A tyrosine, set in a loop between a helix end and an aspartate, was the landmark of this site on a jawed-vertebrate phospholipase A2. The binder was a nanobody of 123 residues. All structures and binding effects described here were predicted by computer, and none was measured.

Target sequence: YQKSHERVFLFVCLFLMGAVEASDNPRAVWQFRKMILCTLPNSDPVKDFNDYGCYCGIGGSGTPVDEVDRCCETHDRCYRTAKKMKECNRILDNPYTELYSYKCSGNKITCSSKNNACEKFICECDRRGAMCFATAQYNDKYKDLNTSKYCK

Starting nanobody: QVQLQESGGGLVQAGGSLRLSCAASERIFSGYPIGWFRQAPGREREFLAQISIVEGTTYYAESVKDRTTISRDNAKNTVYLEMNNLNADDTGIYFCAASARPLSSNPDRYDYWGQGTQVTVSS

Numbering runs sequentially along each chain rather than by an antibody scheme. At the start, the binder's CDR3 loop lay against that tyrosine, target Tyr138, while CDR2 covered the helix around target Thr135 and CDR1 met target Asn42. Each round mutated the parent, meaning the best design so far, and was compared with it.

## Round 1: CDR1 and CDR3

Following p.Gly31Asn/p.Pro102Ser/p.Arg109Ile, predicted binding was greatly reduced, and the complex could not be modelled reliably. In the parent, Gly31 made a backbone hydrogen bond to target Asn42, Pro102 rested against target Asp48, Phe49 and Tyr138, and Arg109 formed salt bridges with target Asp48 and Asp140. Serine offers less nonpolar surface and isoleucine has no charge, but no single cause could be isolated.

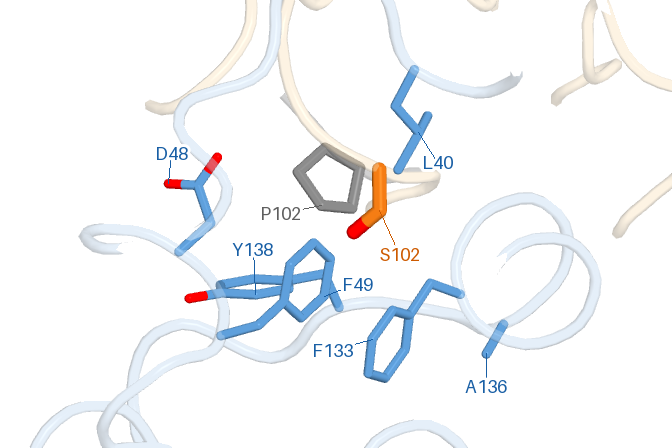
The p.Pro102Ser site near target Asp48, Phe49 and Tyr138, with the old side chain gray, the new one orange and target residues blue. These views use one predicted model apiece and draw its polar contacts as dashes; only those that persist from model to model count as bonds in the text.

## Round 2: position 32

Introduced into CDR1, p.Tyr32Thr was a predicted setback for binding. The tyrosine had lain against target Asn42, and the variant found no dependable placement. Threonine probably could not replace the ring's broad surface.

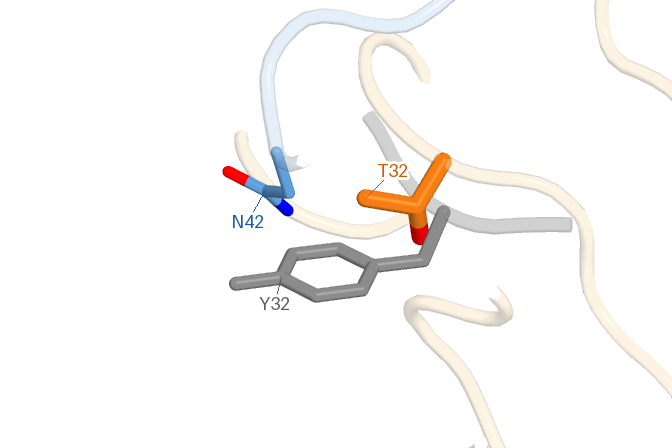
The p.Tyr32Thr mutation beside target Asn42.

## Round 3: position 103

The p.Leu103Tyr form was predicted to grip the target far less tightly, and its position was uncertain. In CDR3, Leu103 had touched target Thr135 and exchanged a backbone hydrogen bond with target Tyr138. A bulky ring may fit poorly where the two main chains run so close.

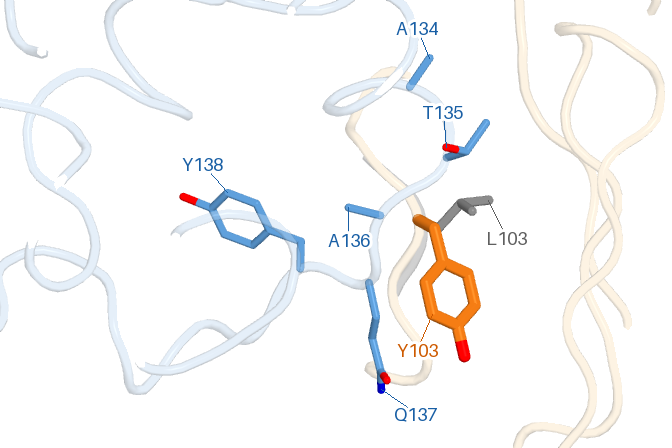
The p.Leu103Tyr mutation along target Ala134 to Tyr138.

## Round 4: position 102

Following p.Pro102Met, modelled binding was reduced. Methionine kept proline's contacts with target Phe49 and Tyr138 but traded target Asp48 for Leu40, while binder Arg101 gained a salt bridge to that aspartate. A long, flexible side chain may suit this aromatic patch less well than a compact one.

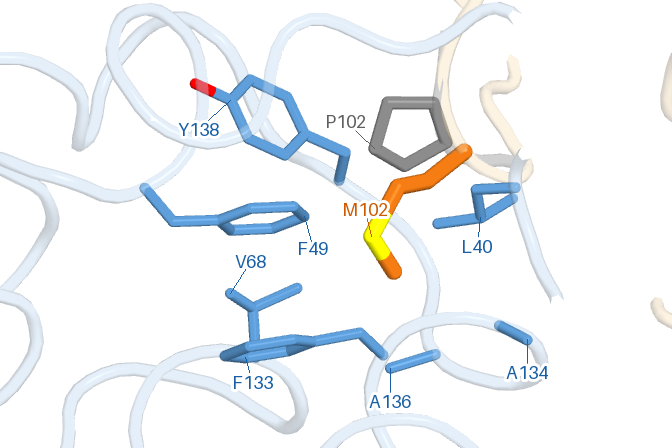
The p.Pro102Met mutation among target Leu40, Phe49 and Tyr138.

## Round 5: CDR2

Introduced together, p.Ile53Arg/p.Glu55Phe/p.Thr57Val were a large setback for predicted binding and left no trustworthy complex. The original residues had touched the target at Pro41 and Asn107 (Ile53), Met131 (Glu55) and Thr135 (Thr57). Placing a charged arginine against proline was one possible liability.

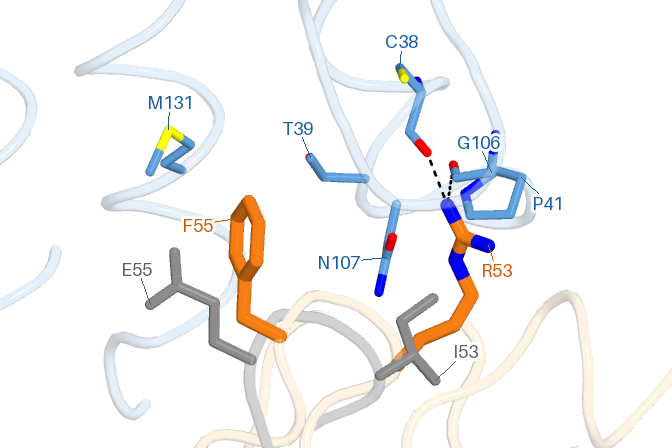
The p.Ile53Arg/p.Glu55Phe mutations near target Pro41, Asn107 and Met131.

## Round 6: position 32

The p.Tyr32Leu form was expected to grip less tightly, and no reliable binding arrangement emerged. Leucine is more hydrophobic than the threonine tried earlier, so nonpolar bulk alone apparently could not replace the tyrosine against target Asn42.

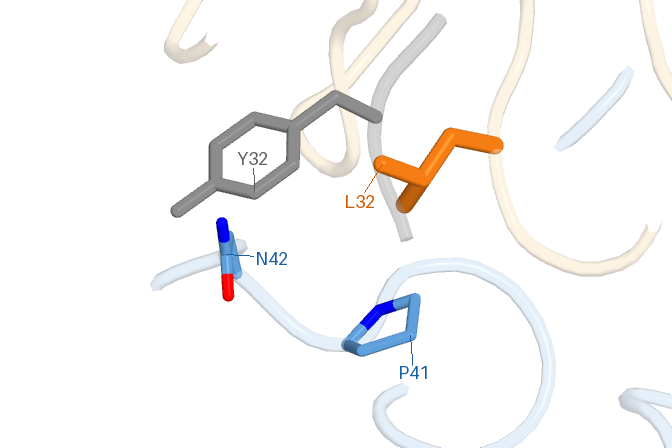
The p.Tyr32Leu mutation beside target Pro41 and Asn42.

## Round 7: positions 31, 32 and 100

Following p.Gly31Ile/p.Tyr32Asn/p.Ala100Ser, predicted binding fell sharply, with no credible placement on the target. All three original residues had met target Asn42, and Ala100 also made a backbone hydrogen bond with target Ser43. Losing the ring was a plausible cause, although its effect could not be separated from the others.

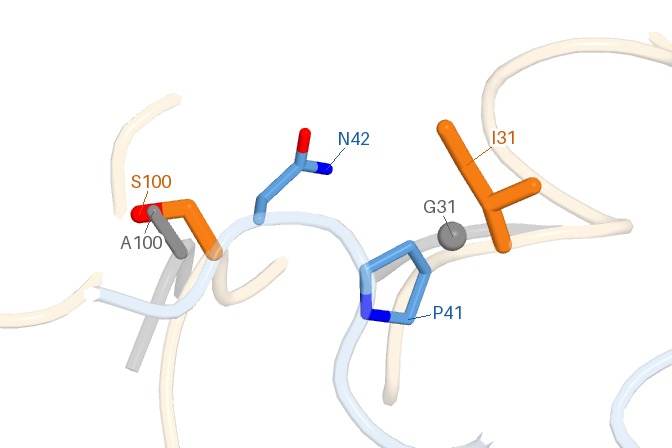
The p.Gly31Ile/p.Ala100Ser mutations near target Pro41 and Asn42.

## Round 8: position 30

Introduced into CDR1, p.Ser30Lys improved predicted binding, and this design became the parent. Both serine and lysine only grazed target Asn107, so the contacts did not explain the gain.

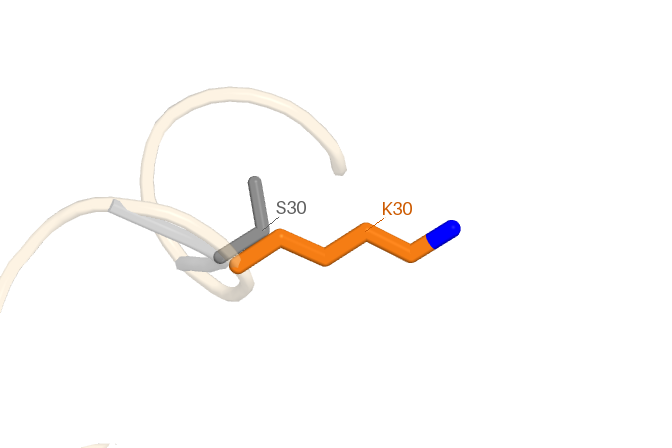
The p.Ser30Lys mutation, with no target residue close enough to be drawn.

## Round 9: position 109

The p.Arg109Asn form was modelled as gripping less tightly. In CDR3, the salt bridge to target Asp140 became a neutral hydrogen bond. Elsewhere, binder Ser105 gained a hydrogen bond to target Gln137, and binder Tyr59 lost touch with target Ala136. The result suggested that this acidic spot preferred a long, positively charged partner.

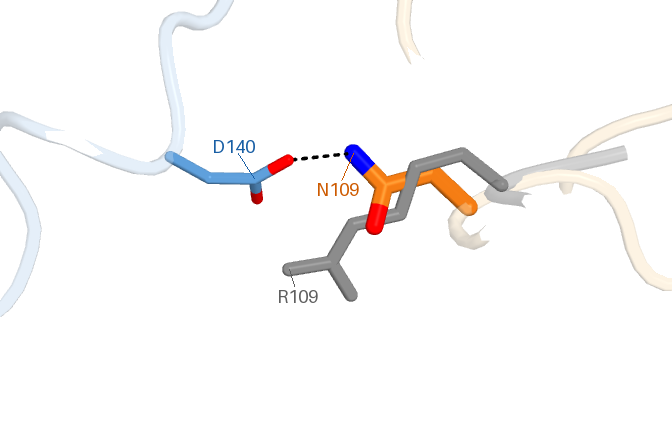
The p.Arg109Asn mutation opposite target Asp140.

## Round 10: CDR2 and CDR3

Following p.Tyr59His/p.Arg101Gly/p.Pro102Val, predicted binding was greatly enhanced, and all three mutations were carried forward. His59 kept the hydrogen bond to the backbone of target Thr135 and the contact with Gln137, but lost tyrosine's bond to target Glu67. Val102, compact and nonpolar, covered target Asp48, Phe49 and Tyr138 as proline had. Position 101 made only glancing contact before and after.

Binder Ala100 lost its contacts with target Asn42 and Ser43, binder Ile53 left target Asn107, and binder Arg109 came near the like charge of target Lys143. These changes did not account for the gain. Glycine and valine may have let CDR3 settle more comfortably, but no mutation could be credited alone.

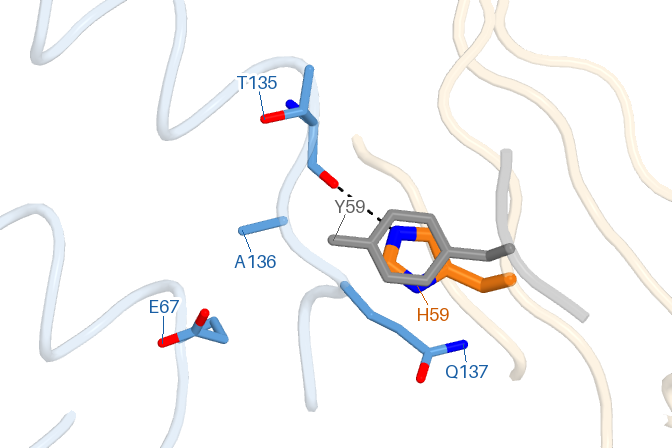
The p.Tyr59His mutation near target Glu67, Thr135, Ala136 and Gln137.

## Round 11: positions 56, 57 and 110

Introduced into this parent, p.Gly56Asp/p.Thr57Gln/p.Tyr110Phe improved modelled binding and were all retained. Gln57 lay against target Thr135 as threonine had, while positions 56 and 110 had no lasting target contact in either form. The contacts left the improvement unexplained.

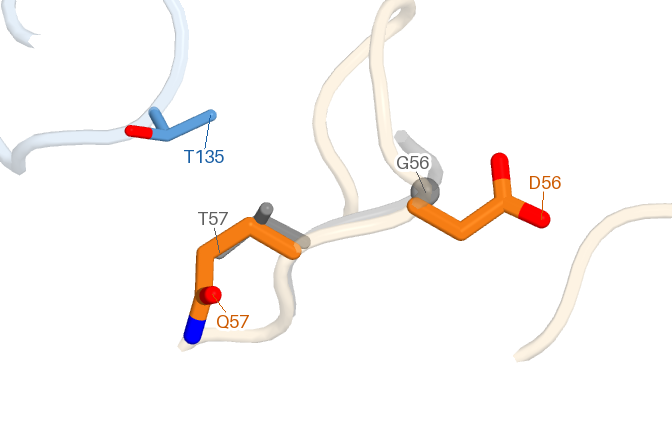
The p.Gly56Asp/p.Thr57Gln mutations near target Thr135.

## Round 12: positions 32, 103 and 104

The p.Tyr32Ile/p.Leu103Ile/p.Ser104His form was predicted to grip far less tightly. Ile103 kept its backbone bond to target Tyr138, and His104, replacing a marginal serine, touched that ring and hydrogen-bonded to target Asp140. However, Ile32 could not make the hydrogen bond that Tyr32 now formed with target Asn42, and binder Gly31 lost its own. Binder His59 also left target Ala136 and Gln137. These losses may have outweighed the new CDR3 contacts.

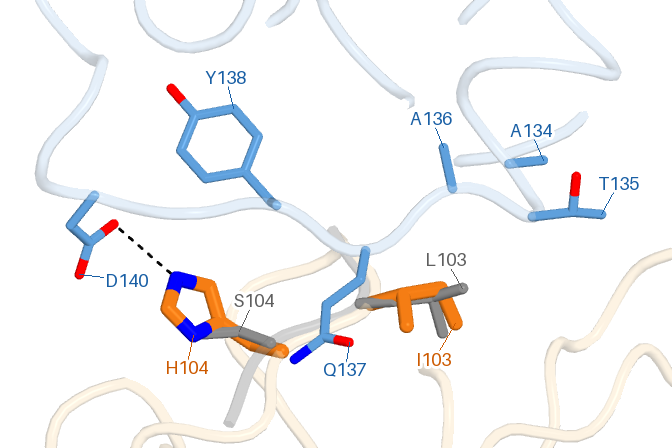
The p.Leu103Ile/p.Ser104His mutations near target Thr135, Gln137, Tyr138 and Asp140.

## Round 13: positions 53, 103 and 104

Following p.Ile53Val/p.Leu103Phe/p.Ser104Gly, expected binding was much reduced. The shorter Val53 no longer reached target Pro41. Phe103 kept its backbone bond but lost leucine's contact with target Ala136, and position 104 remained peripheral. Poorer nonpolar fit at 53, 103 or both was a reasonable inference.

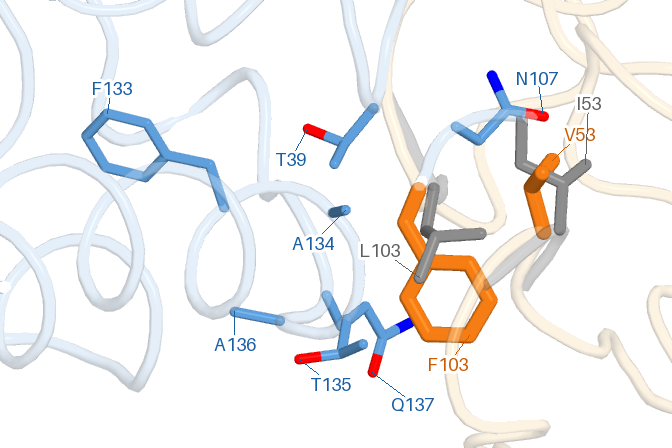
The p.Ile53Val/p.Leu103Phe mutations near target Thr39, Asn107, Thr135 and Ala136.

## Round 14: positions 32, 53 and 109

Introduced together, p.Tyr32Gln/p.Ile53Val/p.Arg109Asn were a major predicted setback. Gln32 still touched and hydrogen-bonded to target Asn42, but binder Gly31 lost its bond there, and Val53 missed target Pro41. Asn109 offered only a hydrogen bond to target Asp140, where arginine had bridged target Asp48 and Asp140 and rested on Tyr138. Having been unfavorable alone, this last mutation probably contributed.

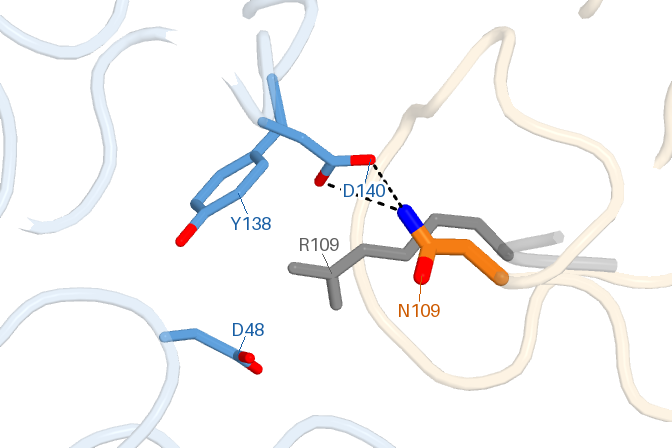
The p.Arg109Asn mutation near target Asp48, Tyr138 and Asp140.

## Round 15: positions 54, 59 and 102

The p.Val54Met/p.His59Ile/p.Val102His form had a far weaker predicted grip. Met54 kept valine's contacts with target Thr39, Met131 and Ala134 but lost Asn107. Ile59, lacking a polar group, gave up the hydrogen bond to the backbone of target Thr135. His102 added a bond to target Asp48, though a polar ring may be costly beside target Phe49 and Tyr138.

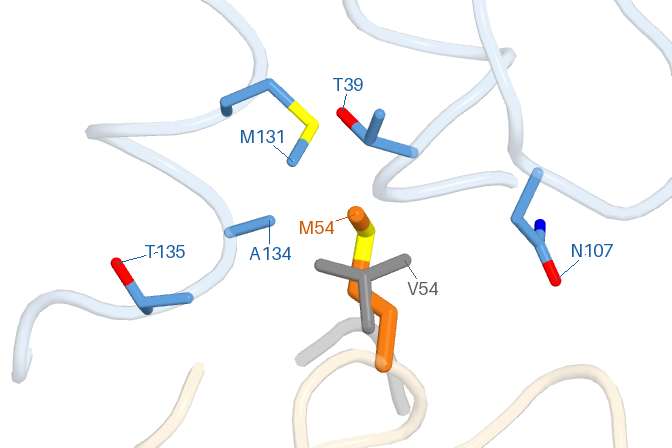
The p.Val54Met mutation among target Thr39, Asn107, Met131 and Ala134.

## Round 16: positions 32, 53 and 109

Following p.Tyr32Asn/p.Ile53Ser/p.Arg109Tyr, computed binding dropped steeply, and the binder could not be placed with confidence. The mutations removed the ring at target Asn42, the nonpolar cover for target Pro41 and the charge facing target Asp48 and Asp140. Any of these could have mattered.

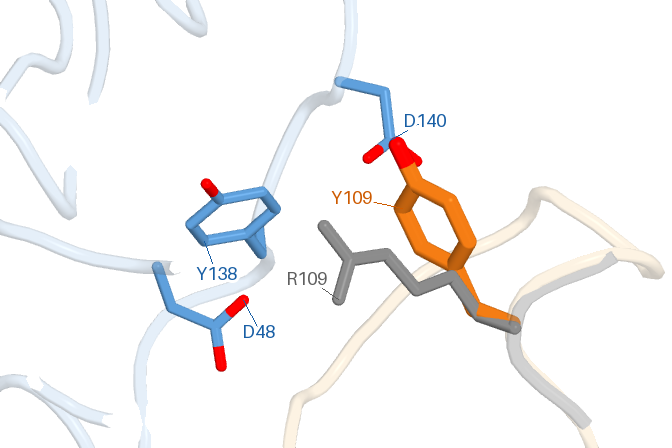
The p.Arg109Tyr mutation near target Asp48, Tyr138 and Asp140, with the variant laid onto the parent's pose.

## Round 17: positions 30, 55 and 101

Introduced into the parent, p.Lys30Asn/p.Glu55Phe/p.Gly101Arg set predicted binding back considerably. Asn30 merely brushed target Asn107, as lysine had, and Phe55 took over glutamate's contact with target Met131. The restored Arg101 formed a salt bridge with target Asp48 but approached target Lys47, while binder Ile53 slipped off target Pro41. Repulsion and poorer packing may have offset the new ion pair.

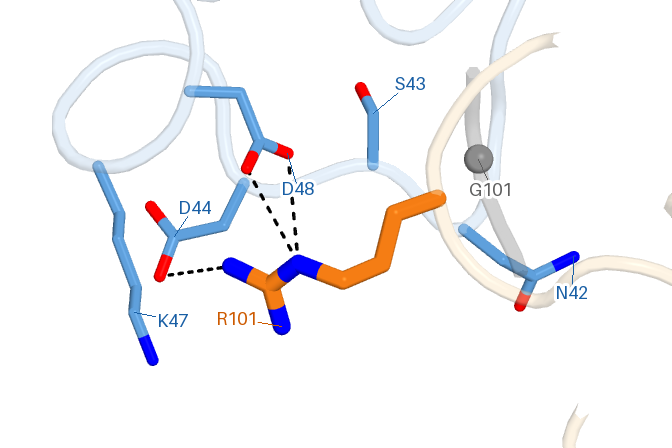
The p.Gly101Arg mutation near target Lys47 and Asp48.

## Round 18: positions 32, 53 and 105

The p.Tyr32Leu/p.Ile53Val/p.Ser105Val form was expected to grip much less tightly. Leu32 still touched target Asn42, but the hydrogen bonds to it from binder positions 31 and 32 disappeared. Val53 shifted from target Pro41 to Asn107. Val105 pressed more closely on target Gln137 than serine had, and binder Ser104 bonded to target Asp140, yet these gains apparently did not compensate.

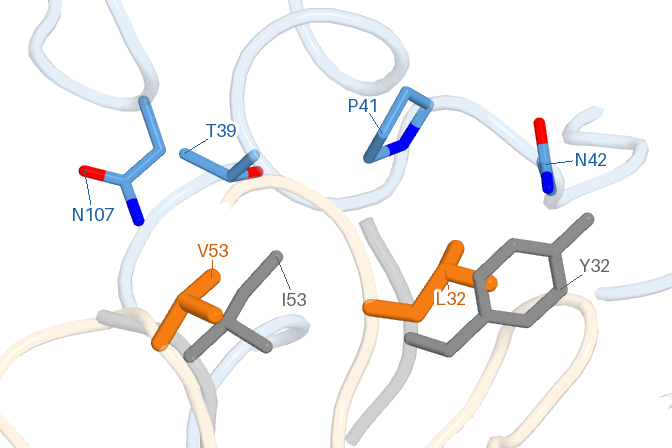
The p.Tyr32Leu/p.Ile53Val mutations near target Pro41, Asn42 and Asn107.

## The overall best design

The best design came from round 11 and carried p.Ser30Lys/p.Gly56Asp/p.Thr57Gln/p.Tyr59His/p.Arg101Gly/p.Pro102Val/p.Tyr110Phe. It was predicted to bind far better than the starting nanobody, through a confidently modelled interface.

Final sequence: QVQLQESGGGLVQAGGSLRLSCAASERIFKGYPIGWFRQAPGREREFLAQISIVEDQTHYAESVKDRTTISRDNAKNTVYLEMNNLNADDTGIYFCAASAGVLSSNPDRFDYWGQGTQVTVSS

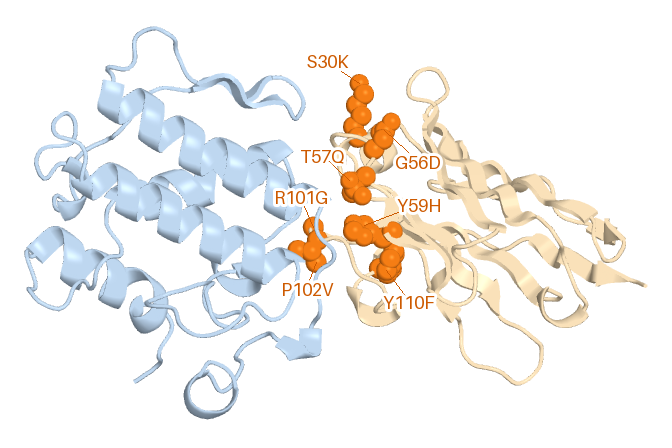
The whole final complex, with the target pale blue, the binder pale orange and side chains that differ from the start as orange spheres.

Around target Tyr138, the predictions favored a compact nonpolar residue at binder position 102, leucine at 103 with its backbone hydrogen bond, and arginine at 109 facing target Asp48 and Asp140. At target Asn42 they favored binder Tyr32, with Gly31 bonding through its backbone. In CDR2, the best model used Ile53 on target Pro41, Val54 against target Thr39, Met131 and Ala134, and a hydrogen-bonding side chain at 59 for the backbone of target Thr135. Lys30 helped for unclear reasons, while Asp56, Gln57, His59, Gly101, Val102 and Phe110 were supported only in combination.

The predictions argued against replacing binder Tyr32, removing the charge at 109, or placing methionine at 102 or an aromatic ring at 103. Shortening Ile53 was also disfavored, though it was never tested alone. New contacts, even salt bridges, did not by themselves signal better predicted binding.